Sequence changes in a nanobody designed against PurS

The target was phosphoribosylformylglycinamidine synthase subunit PurS from Bacteria candidate phyla.

Target sequence: MSGYLVKVLVEPRPGLLDPEGQAIERAIQELGLPEAHETSVGKLISFKLPGGSLEEVRERANWIGQKLLANPVIERFSLEVEAL

Starting nanobody (both chains are numbered sequentially): QVQLVESGGGSVQAGGSLRLSCAASGNTLSIQTMGWFRQAPGKEREGVAALQVYDRTTYYADSVKGRFTVSLDNAKNTVYLQMNSLKPEDTALYYCAATKYYGGDAVLDKREYDYWGQGTQVTVSA

The two are predicted to dock like this:
Amino acid sequence: MSGYLVKVLVEPRPGLLDPEGQAIERAIQELGLPEAHETSVGKLISFKLPGGSLEEVRERANWIGQKLLANPVIERFSLEVEAL
Amino acid sequence: QVQLVESGGGSVQAGGSLRLSCAASGNTLSIQTMGWFRQAPGKEREGVAALQVYDRTTYYADSVKGRFTVSLDNAKNTVYLQMNSLKPEDTALYYCAATKYYGGDAVLDKREYDYWGQGTQVTVSA
Repeated sequence: MSGYLVKVLVEPRPGLLDPEGQAIERAIQELGLPEAHETSVGKLISFKLPGGSLEEVRERANWIGQKLLANPVIERFSLEVEAL
Repeated sequence: QVQLVESGGGSVQAGGSLRLSCAASGNTLSIQTMGWFRQAPGKEREGVAALQVYDRTTYYADSVKGRFTVSLDNAKNTVYLQMNSLKPEDTALYYCAATKYYGGDAVLDKREYDYWGQGTQVTVSA
């Protein structure tokens, strides 16, 4: 039984400097999309969990995100959970 | 997408109580944080109280600690703000907000929120 695929997207909090995002944004604009803006760079951490329900798996994933995956001072995270 | 609808606003004399409700609909499983904000005329919208959905941690602005309580009814996808010992300074348009993000201590920062209701007016008379 497959369970769930969890994707945790960790992003910088709004308003923090993001030099990698700024450099990528300039490169996107130079490729011909000068209207690109608010470029942000984050991490996608994915893993699989067994579980009986989507809500149960989201709770467990939320715990992992807050305790391990995101630095709460400078980062925030969101979850996508997909049944397998 | 998430829609938020506030209710429960009104007028009350100082020392009174009101209970605000915010019903969420749409893709509510994506919501990790719900919060209450308020805006008095001529002032910036400020965070009042917030709740992390899955660990139930609550956060309060210093100006409302001990007087306001935020809570969640998961079965109804509804967050509440119980406001006690109301003061004229609490007069404002109160907004419900929600986000897919877990942001720790930043949950009273309006920039963290993706979805907003239209607001409900609270007026507290001296």

All structures and effects described here were computed predictions, not measurements.

The first candidate changed the nanobody's Tyr54 to Ser in CDR2 and Tyr102 to Leu in CDR3. Tyr54 had rested on the target helix at Arg58, Glu59 and Asn62, while Tyr102 hydrogen-bonded to Gln66 and paired its backbone with Phe77. The candidate ranked worse than the starting baseline. It had no reliable placement, possibly because Ser covers little surface and Leu has no polar group for Gln66.

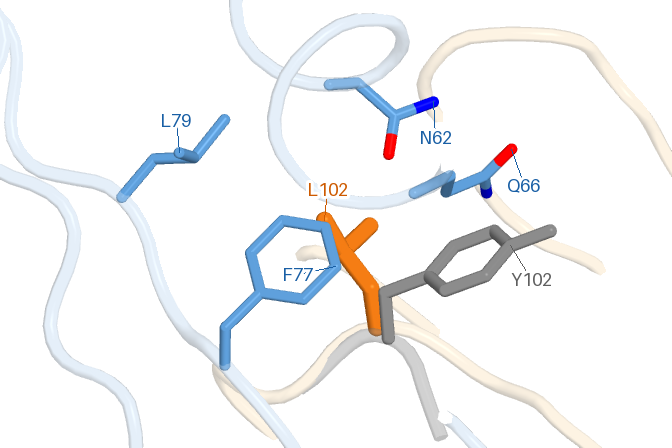
Tyr102 to Leu, with the old side chain in gray, the new in orange, and target Asn62, Gln66, Phe77 and Leu79 in blue. These views use one predicted model apiece and draw its polar contacts as dashes; the text follows the consensus of the predictions, so the two can differ.

Tyr102 to Asn was next paired with Glu112 to Gln, also in CDR3. Glu112 had formed salt bridges with target Arg13 and Arg76 and touched Pro14. The predicted effect was positive, and this became the baseline. Asn102 kept the Phe77 pairing and hydrogen-bonded to both Asn62 and Gln66, so a compact amide seemed to suit these polar partners. Gln112 retained only Pro14. Elsewhere, the nanobody's Asp105 gained a backbone bond to target Pro72, while CDR1 lost its hydrogen bonds.

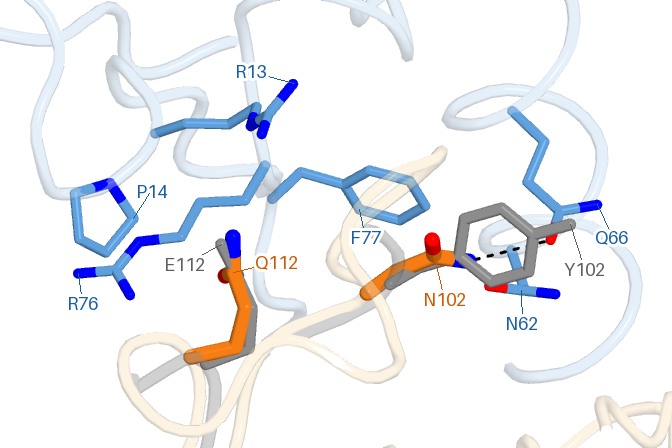
Tyr102 to Asn and Glu112 to Gln, with target Arg13, Pro14, Asn62, Gln66, Arg76 and Phe77.

Another CDR3 candidate combined Gly103 to Tyr with Arg111 to Glu. Gly103 had only grazed target Pro72, Glu75 and Arg76, and Arg111 lay loosely by Pro14, Gly15 and Arg76. It scored far below the baseline. No dependable structure emerged, although replacing a flexible glycine with a ring might have disturbed the loop.

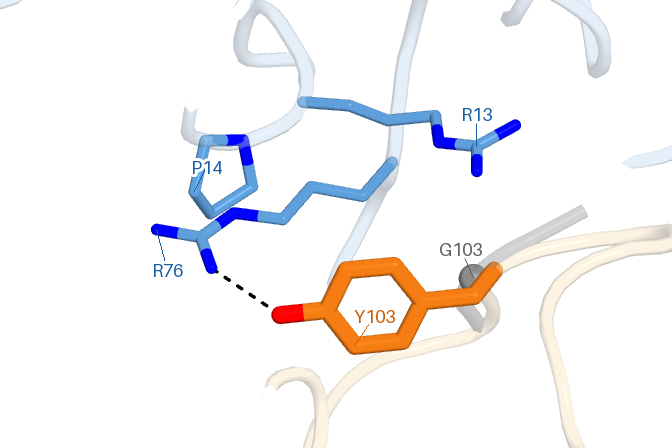
Gly103 to Tyr, with target Arg13, Pro14 and Arg76.

Arg111 to Glu was then combined with Gln32 to Leu in CDR1, where Gln32 had little contact with target Asn62 and the Phe77 to Leu79 strand. The pair was predicted to stabilize the complex and was carried forward. Leu32 met target Leu79, a plausible hydrophobic match, and Glu111 settled against Pro14 in an arginine-rich area that may favor an acid. The backbone of nanobody Leu29 and Ser30 bonded to target Arg58. The tolerance of Glu111 here cast suspicion on Tyr103 in the preceding candidate.

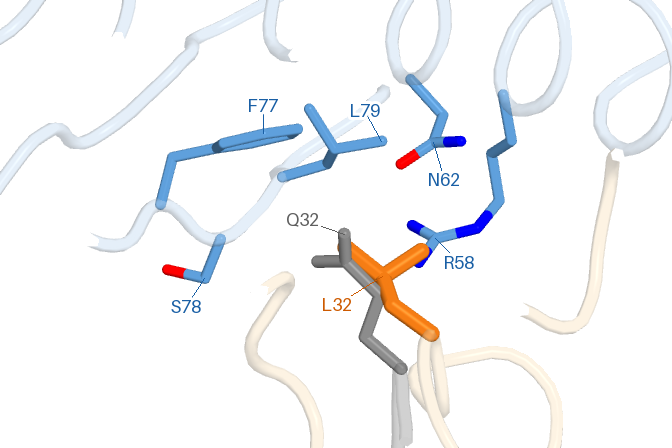
Gln32 to Leu, with target Arg58, Asn62, Phe77, Ser78 and Leu79.

Leu32 to Thr and Tyr101 to Met altered the residue on target Leu79 and the CDR3 ring lying over Arg76 and Ser78. The predicted effect was strongly negative. The nanobody could not be positioned with confidence, perhaps because a shorter, more polar residue and a flexible chain covered the strand poorly.

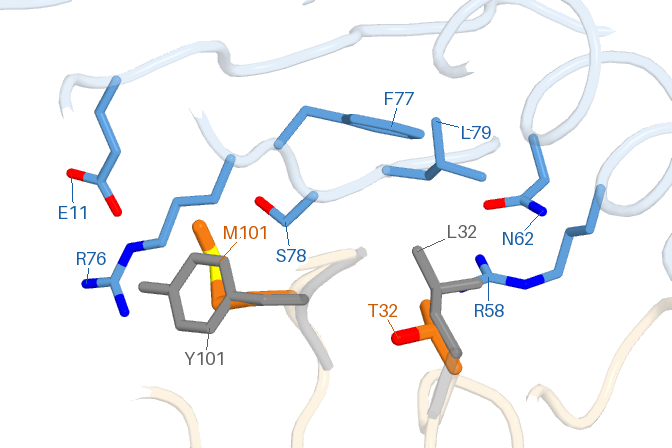
Tyr101 to Met and Leu32 to Thr, with target Glu11, Arg58, Asn62, Arg76, Phe77, Ser78 and Leu79.

In CDR2, Tyr54 was changed to Lys and Asp55 to Glu. Tyr54 had hydrogen-bonded to target Arg58 and lain against it and Glu59, while Asp55 bonded to Gln66. This candidate ranked much worse. Lys54 touched only Glu59, and the nanobody's Glu55 merely brushed Asn62 and Gln66. Both hydrogen bonds were gone, suggesting that shape and reach mattered along this helix.

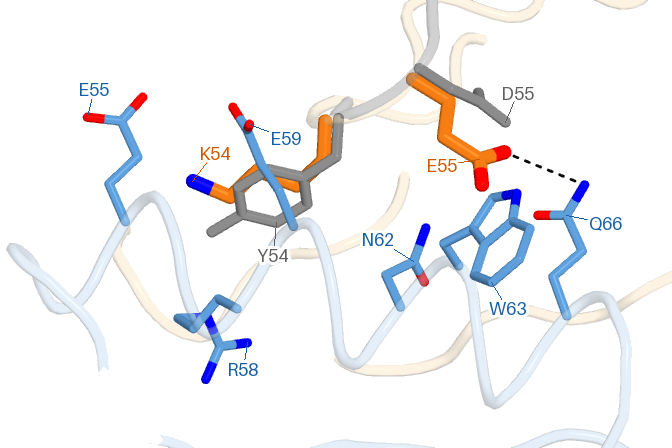
Tyr54 to Lys and Asp55 to Glu, with target Glu55, Arg58, Glu59, Asn62, Trp63 and Gln66.

Leu32 to Arg and Asn102 to Tyr replaced the nanobody's partners for target Leu79 and for Asn62 and Gln66, respectively. Together they were predicted to destabilize the complex severely. No trustworthy arrangement was found. A charge beside Leu79 and the loss of the amide were both plausible causes.

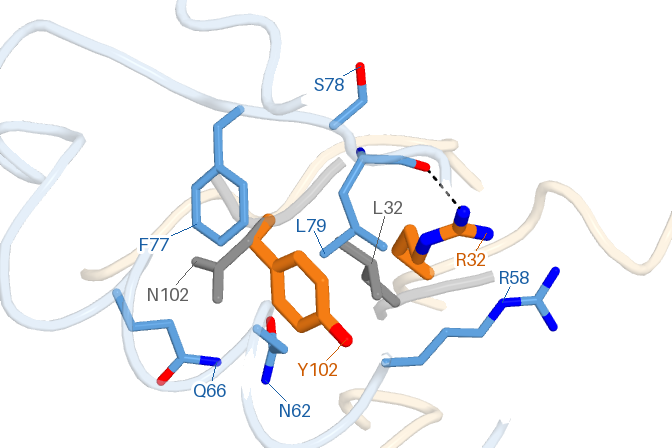
Asn102 to Tyr and Leu32 to Arg, with target Arg58, Asn62, Gln66, Phe77, Ser78 and Leu79.

The next changes were Ser30 to Asp in CDR1 and Gly104 to Leu in CDR3. Ser30 had bonded through its backbone to target Arg58, and Gly104 sat lightly against Pro72. The candidate scored below the baseline. Asp30 exchanged the backbone bond for a salt bridge with Arg58, while Leu104 only skimmed Gln66 and Pro72. The contacts did not explain the decline, though losing glycine may have strained the loop.

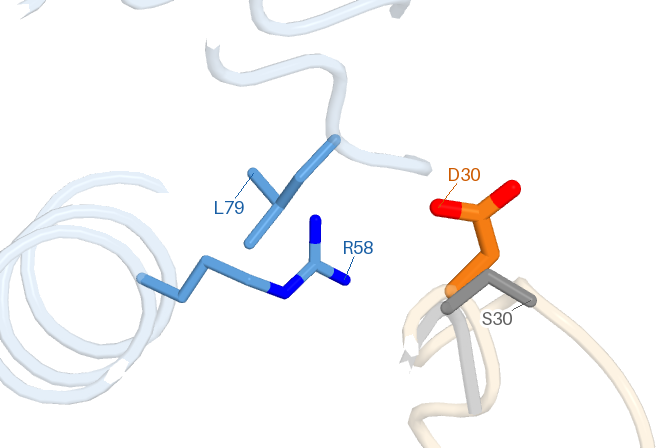
Ser30 to Asp, with target Arg58 and Leu79.

Tyr54 to Ala and Asp55 to Tyr again altered the residues bonded to target Arg58 and Gln66. The resulting design ranked far worse. Ala54 touched Glu59 and Asn62, and Tyr55 lay against target Trp63. The new aromatic contact apparently could not make up for the lost hydrogen bonds and packing on Arg58.

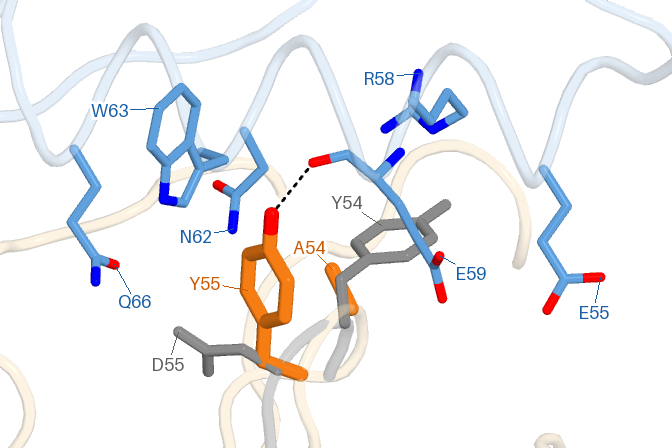
Tyr54 to Ala and Asp55 to Tyr, with target Glu55, Arg58, Glu59, Asn62, Trp63 and Gln66.

Leu32 to Phe and Tyr101 to Trp enlarged the residues on target Leu79 and on Arg76 and Ser78. The predicted effect was large and negative. Trp101 spread across Leu9, Glu11 and Arg76 to Ser78, but Phe32 left Leu79 for Asn62. Nanobody Ser30, Asp55 and Asp105 all lost hydrogen bonds, suggesting that the added bulk shifted the interface.

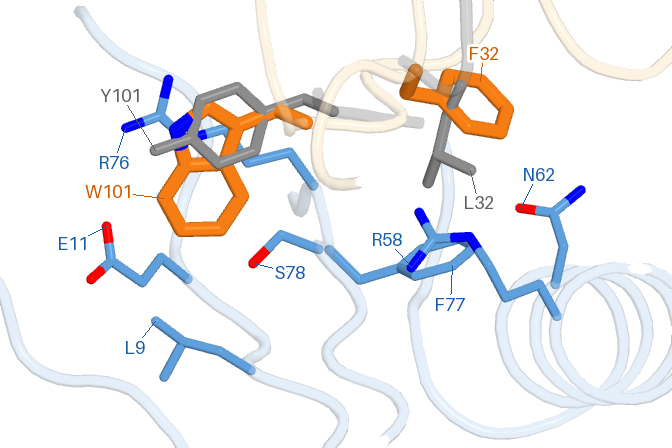
Tyr101 to Trp and Leu32 to Phe, with target Leu9, Glu11, Arg58, Asn62, Arg76, Phe77 and Ser78.

Tyr54 to Arg was tested with Gln112 to Leu, replacing residues that contacted target Arg58 and Glu59, and Pro14, respectively. This pair ranked worse. Arg54 still lay along the helix but brought a positive charge close to Arg58, probably a repulsive pairing. Leu112 moved from Pro14 to Arg76.

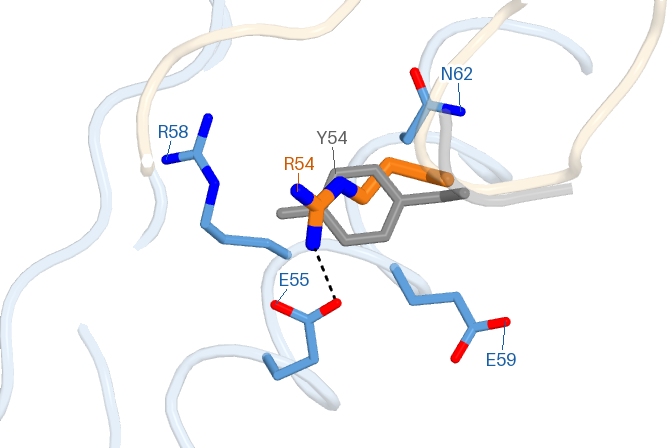
Tyr54 to Arg, with target Glu55, Arg58, Glu59 and Asn62.

Leu32 to Pro and Glu111 to Gly changed the side chains resting on target Leu79 and Pro14. The score fell well below the baseline. Neither new residue kept a stable contact, and nanobody Ser30 and Asp55 lost their bonds to the helix. Besides the missing packing, proline may have distorted CDR1.

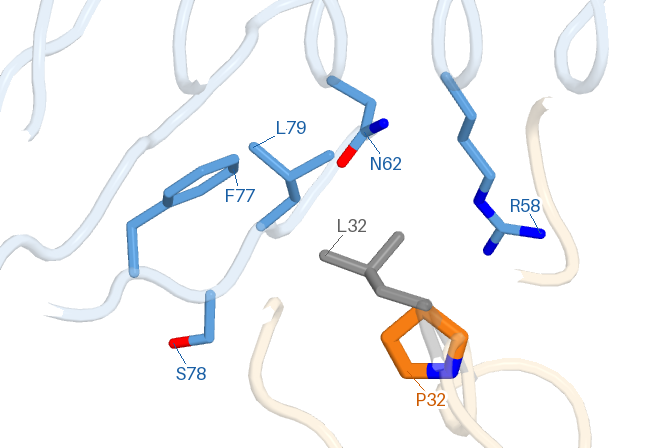
Leu32 to Pro, with target Arg58, Asn62, Phe77, Ser78 and Leu79.

Tyr101 to Trp was then paired with Ala106 to Gly in CDR3. Tyr101 had covered target Arg76 and Ser78, and Ala106 touched Arg13. The candidate scored above the baseline and replaced it. Trp101 additionally reached Leu9, Glu11 and Phe77, whereas Gly106 had little contact with Arg13. The broader ring probably suited the strand surface, although added loop flexibility could also have contributed. In hindsight, Phe32 seemed the likelier problem in the earlier Trp101 candidate.

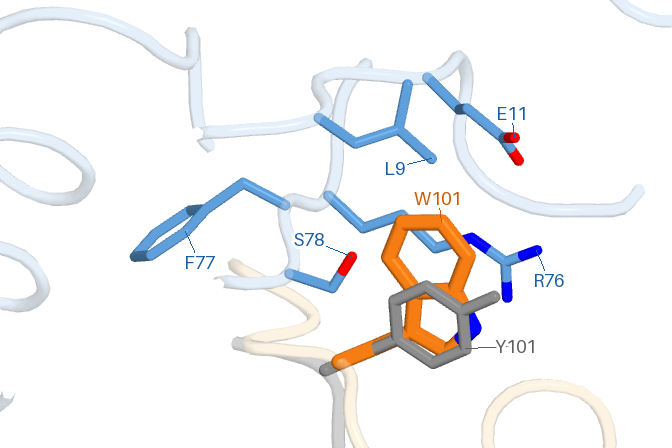
Tyr101 to Trp, with target Leu9, Glu11, Arg76, Phe77 and Ser78.

Trp101 to Tyr, at that strand contact, was combined with Gly103 to Tyr, where glycine had grazed target Arg13, Glu75 and Arg76. These changes were predicted to destabilize the complex. Both tyrosines hydrogen-bonded to Arg76, but Tyr101 covered less surface. Tyr103 lay against Arg13, which lost its salt bridge to nanobody Asp109, so the ring may have displaced a useful interaction.

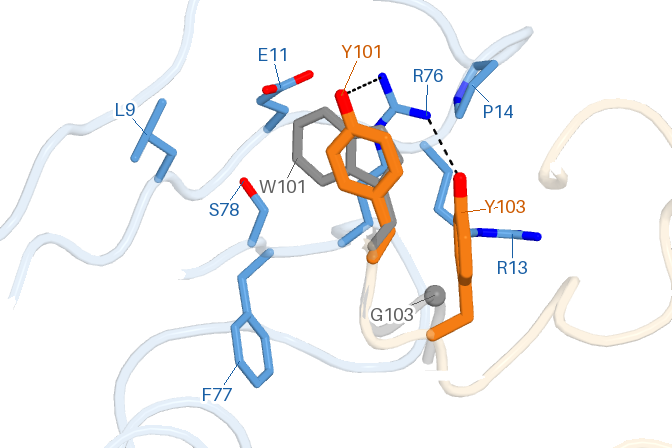
Trp101 to Tyr and Gly103 to Tyr, with target Leu9, Glu11, Arg13, Pro14, Arg76, Phe77 and Ser78.

Trp101 to Tyr was also tried with Gln112 to Glu, at the residue beside target Pro14. The candidate ranked about level with the baseline, which was retained. Tyr101 gave up Leu9 and Phe77 but bonded to Arg76, and Glu112 restored the salt bridges to Arg13 and Arg76. The effects may have cancelled, or both may have been small.

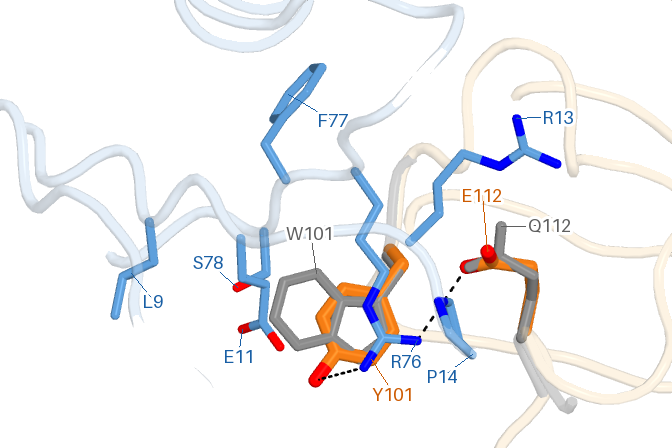
Trp101 to Tyr and Gln112 to Glu, with target Leu9, Glu11, Arg13, Pro14, Arg76, Phe77 and Ser78.

Gln112 to Glu was next joined by Ile31 to Thr in CDR1, where Ile31 had made only slight contact with target Arg58. The predicted effect was sharply negative. Glu112 again formed both salt bridges, and Thr31 leaned on Arg58. However, nanobody Leu29 lost its bond to Arg58, and Leu32 came away from Phe77 and Leu79. Ile31 may therefore have helped hold CDR1 in shape.

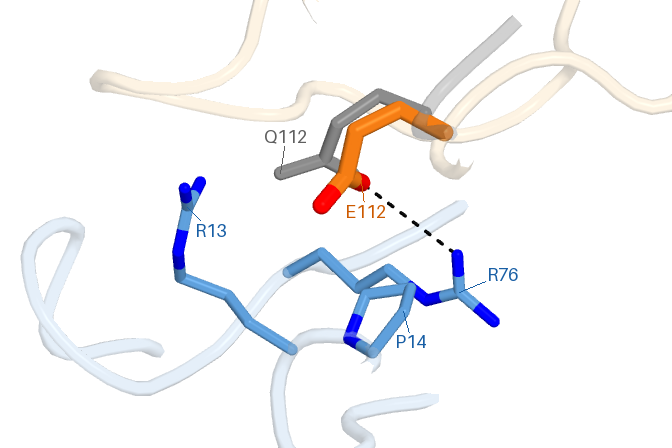
Gln112 to Glu, with target Arg13, Pro14 and Arg76.

Trp101 to Thr and Asp105 to Glu changed the ring spanning the target strands and the CDR3 residue set against Pro72 and Val73. The candidate scored far below the baseline. Glu105 preserved those contacts, but Thr101 reached only Arg76. Nanobody Leu32 and Lys100 also lost contact with target Phe77 and Ser78, respectively, making the missing ring the likelier cause.

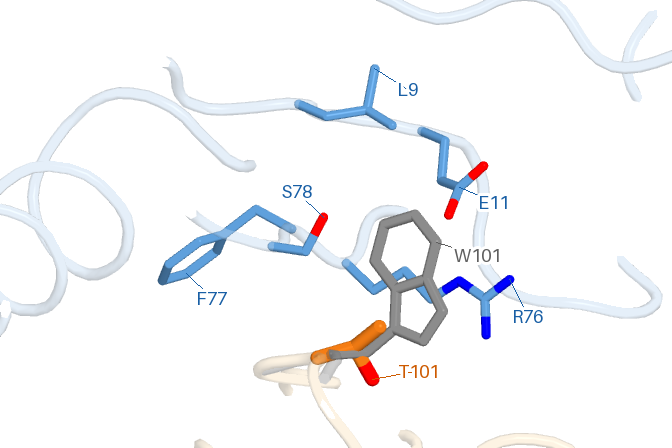
Trp101 to Thr, with target Leu9, Glu11, Arg76, Phe77 and Ser78.

Trp101 to Tyr and Asn102 to Tyr restored the starting residues over the target strands and beside Asn62 and Gln66. This combination ranked worse. Tyr101 bonded to Glu11 but missed Leu9. Tyr102 kept the Phe77 backbone pairing yet made no hydrogen bond to Asn62 or Gln66, a loss that probably contributed.

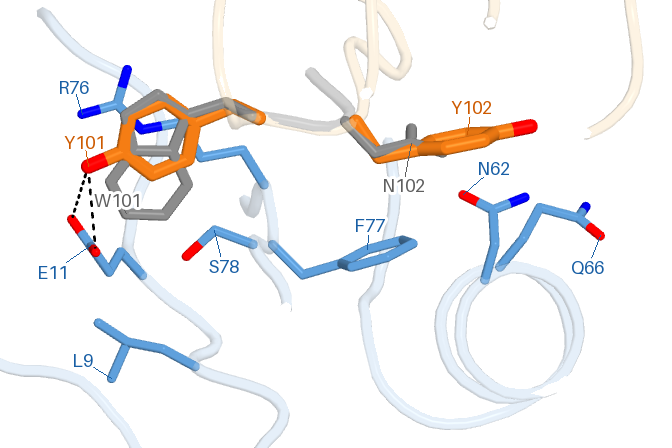
Trp101 to Tyr and Asn102 to Tyr, with target Leu9, Glu11, Asn62, Gln66, Arg76, Phe77 and Ser78.

The best design carried Gln32 to Leu, Tyr101 to Trp, Tyr102 to Asn, Ala106 to Gly, Arg111 to Glu and Glu112 to Gln. It ranked far better than the start, and its interface was predicted with confidence.

Final nanobody: QVQLVESGGGSVQAGGSLRLSCAASGNTLSILTMGWFRQAPGKEREGVAALQVYDRTTYYADSVKGRFTVSLDNAKNTVYLQMNSLKPEDTALYYCAATKWNGGDGVLDKEQYDYWGQGTQVTVSA

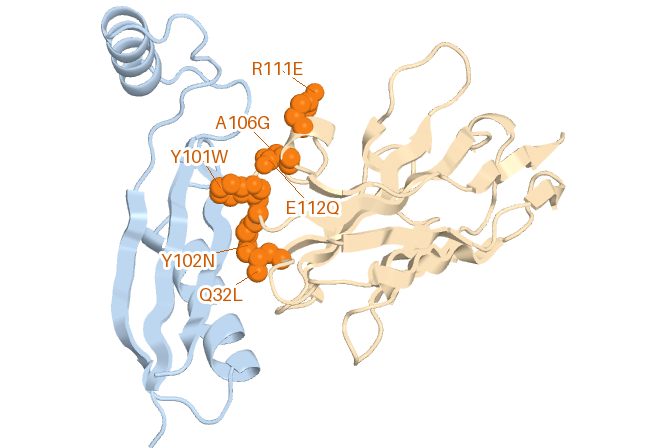
The whole final complex, with the target in pale blue, the nanobody in pale orange and the changed side chains as orange spheres.

Because changes came in pairs, preferences at single positions remained inferences. On the target strands, the predictions favored a large aromatic residue at nanobody position 101, Trp or Tyr, and Leu at 32 against Phe77 and Leu79. Asn at 102 linked strand and helix, pairing with the Phe77 backbone while bonding to Asn62 and Gln66. Along the helix, they favored Tyr54 against target Arg58 and Glu59, and Asp55 bonded to Gln66. At the target loops, the best design placed Asp105 on Pro72, Asp109 by Arg13, and Glu111 and Gln112 on Pro14.

The predictions argued against small or positively charged residues at nanobody position 54, nonaromatic residues at 101, bulky replacements for Gly103 and Gly104, and disturbing Ile31 or Leu32. Added salt bridges did not by themselves ensure a better rank. The favored designs combined close packing on the strands with intact hydrogen bonds to the helix.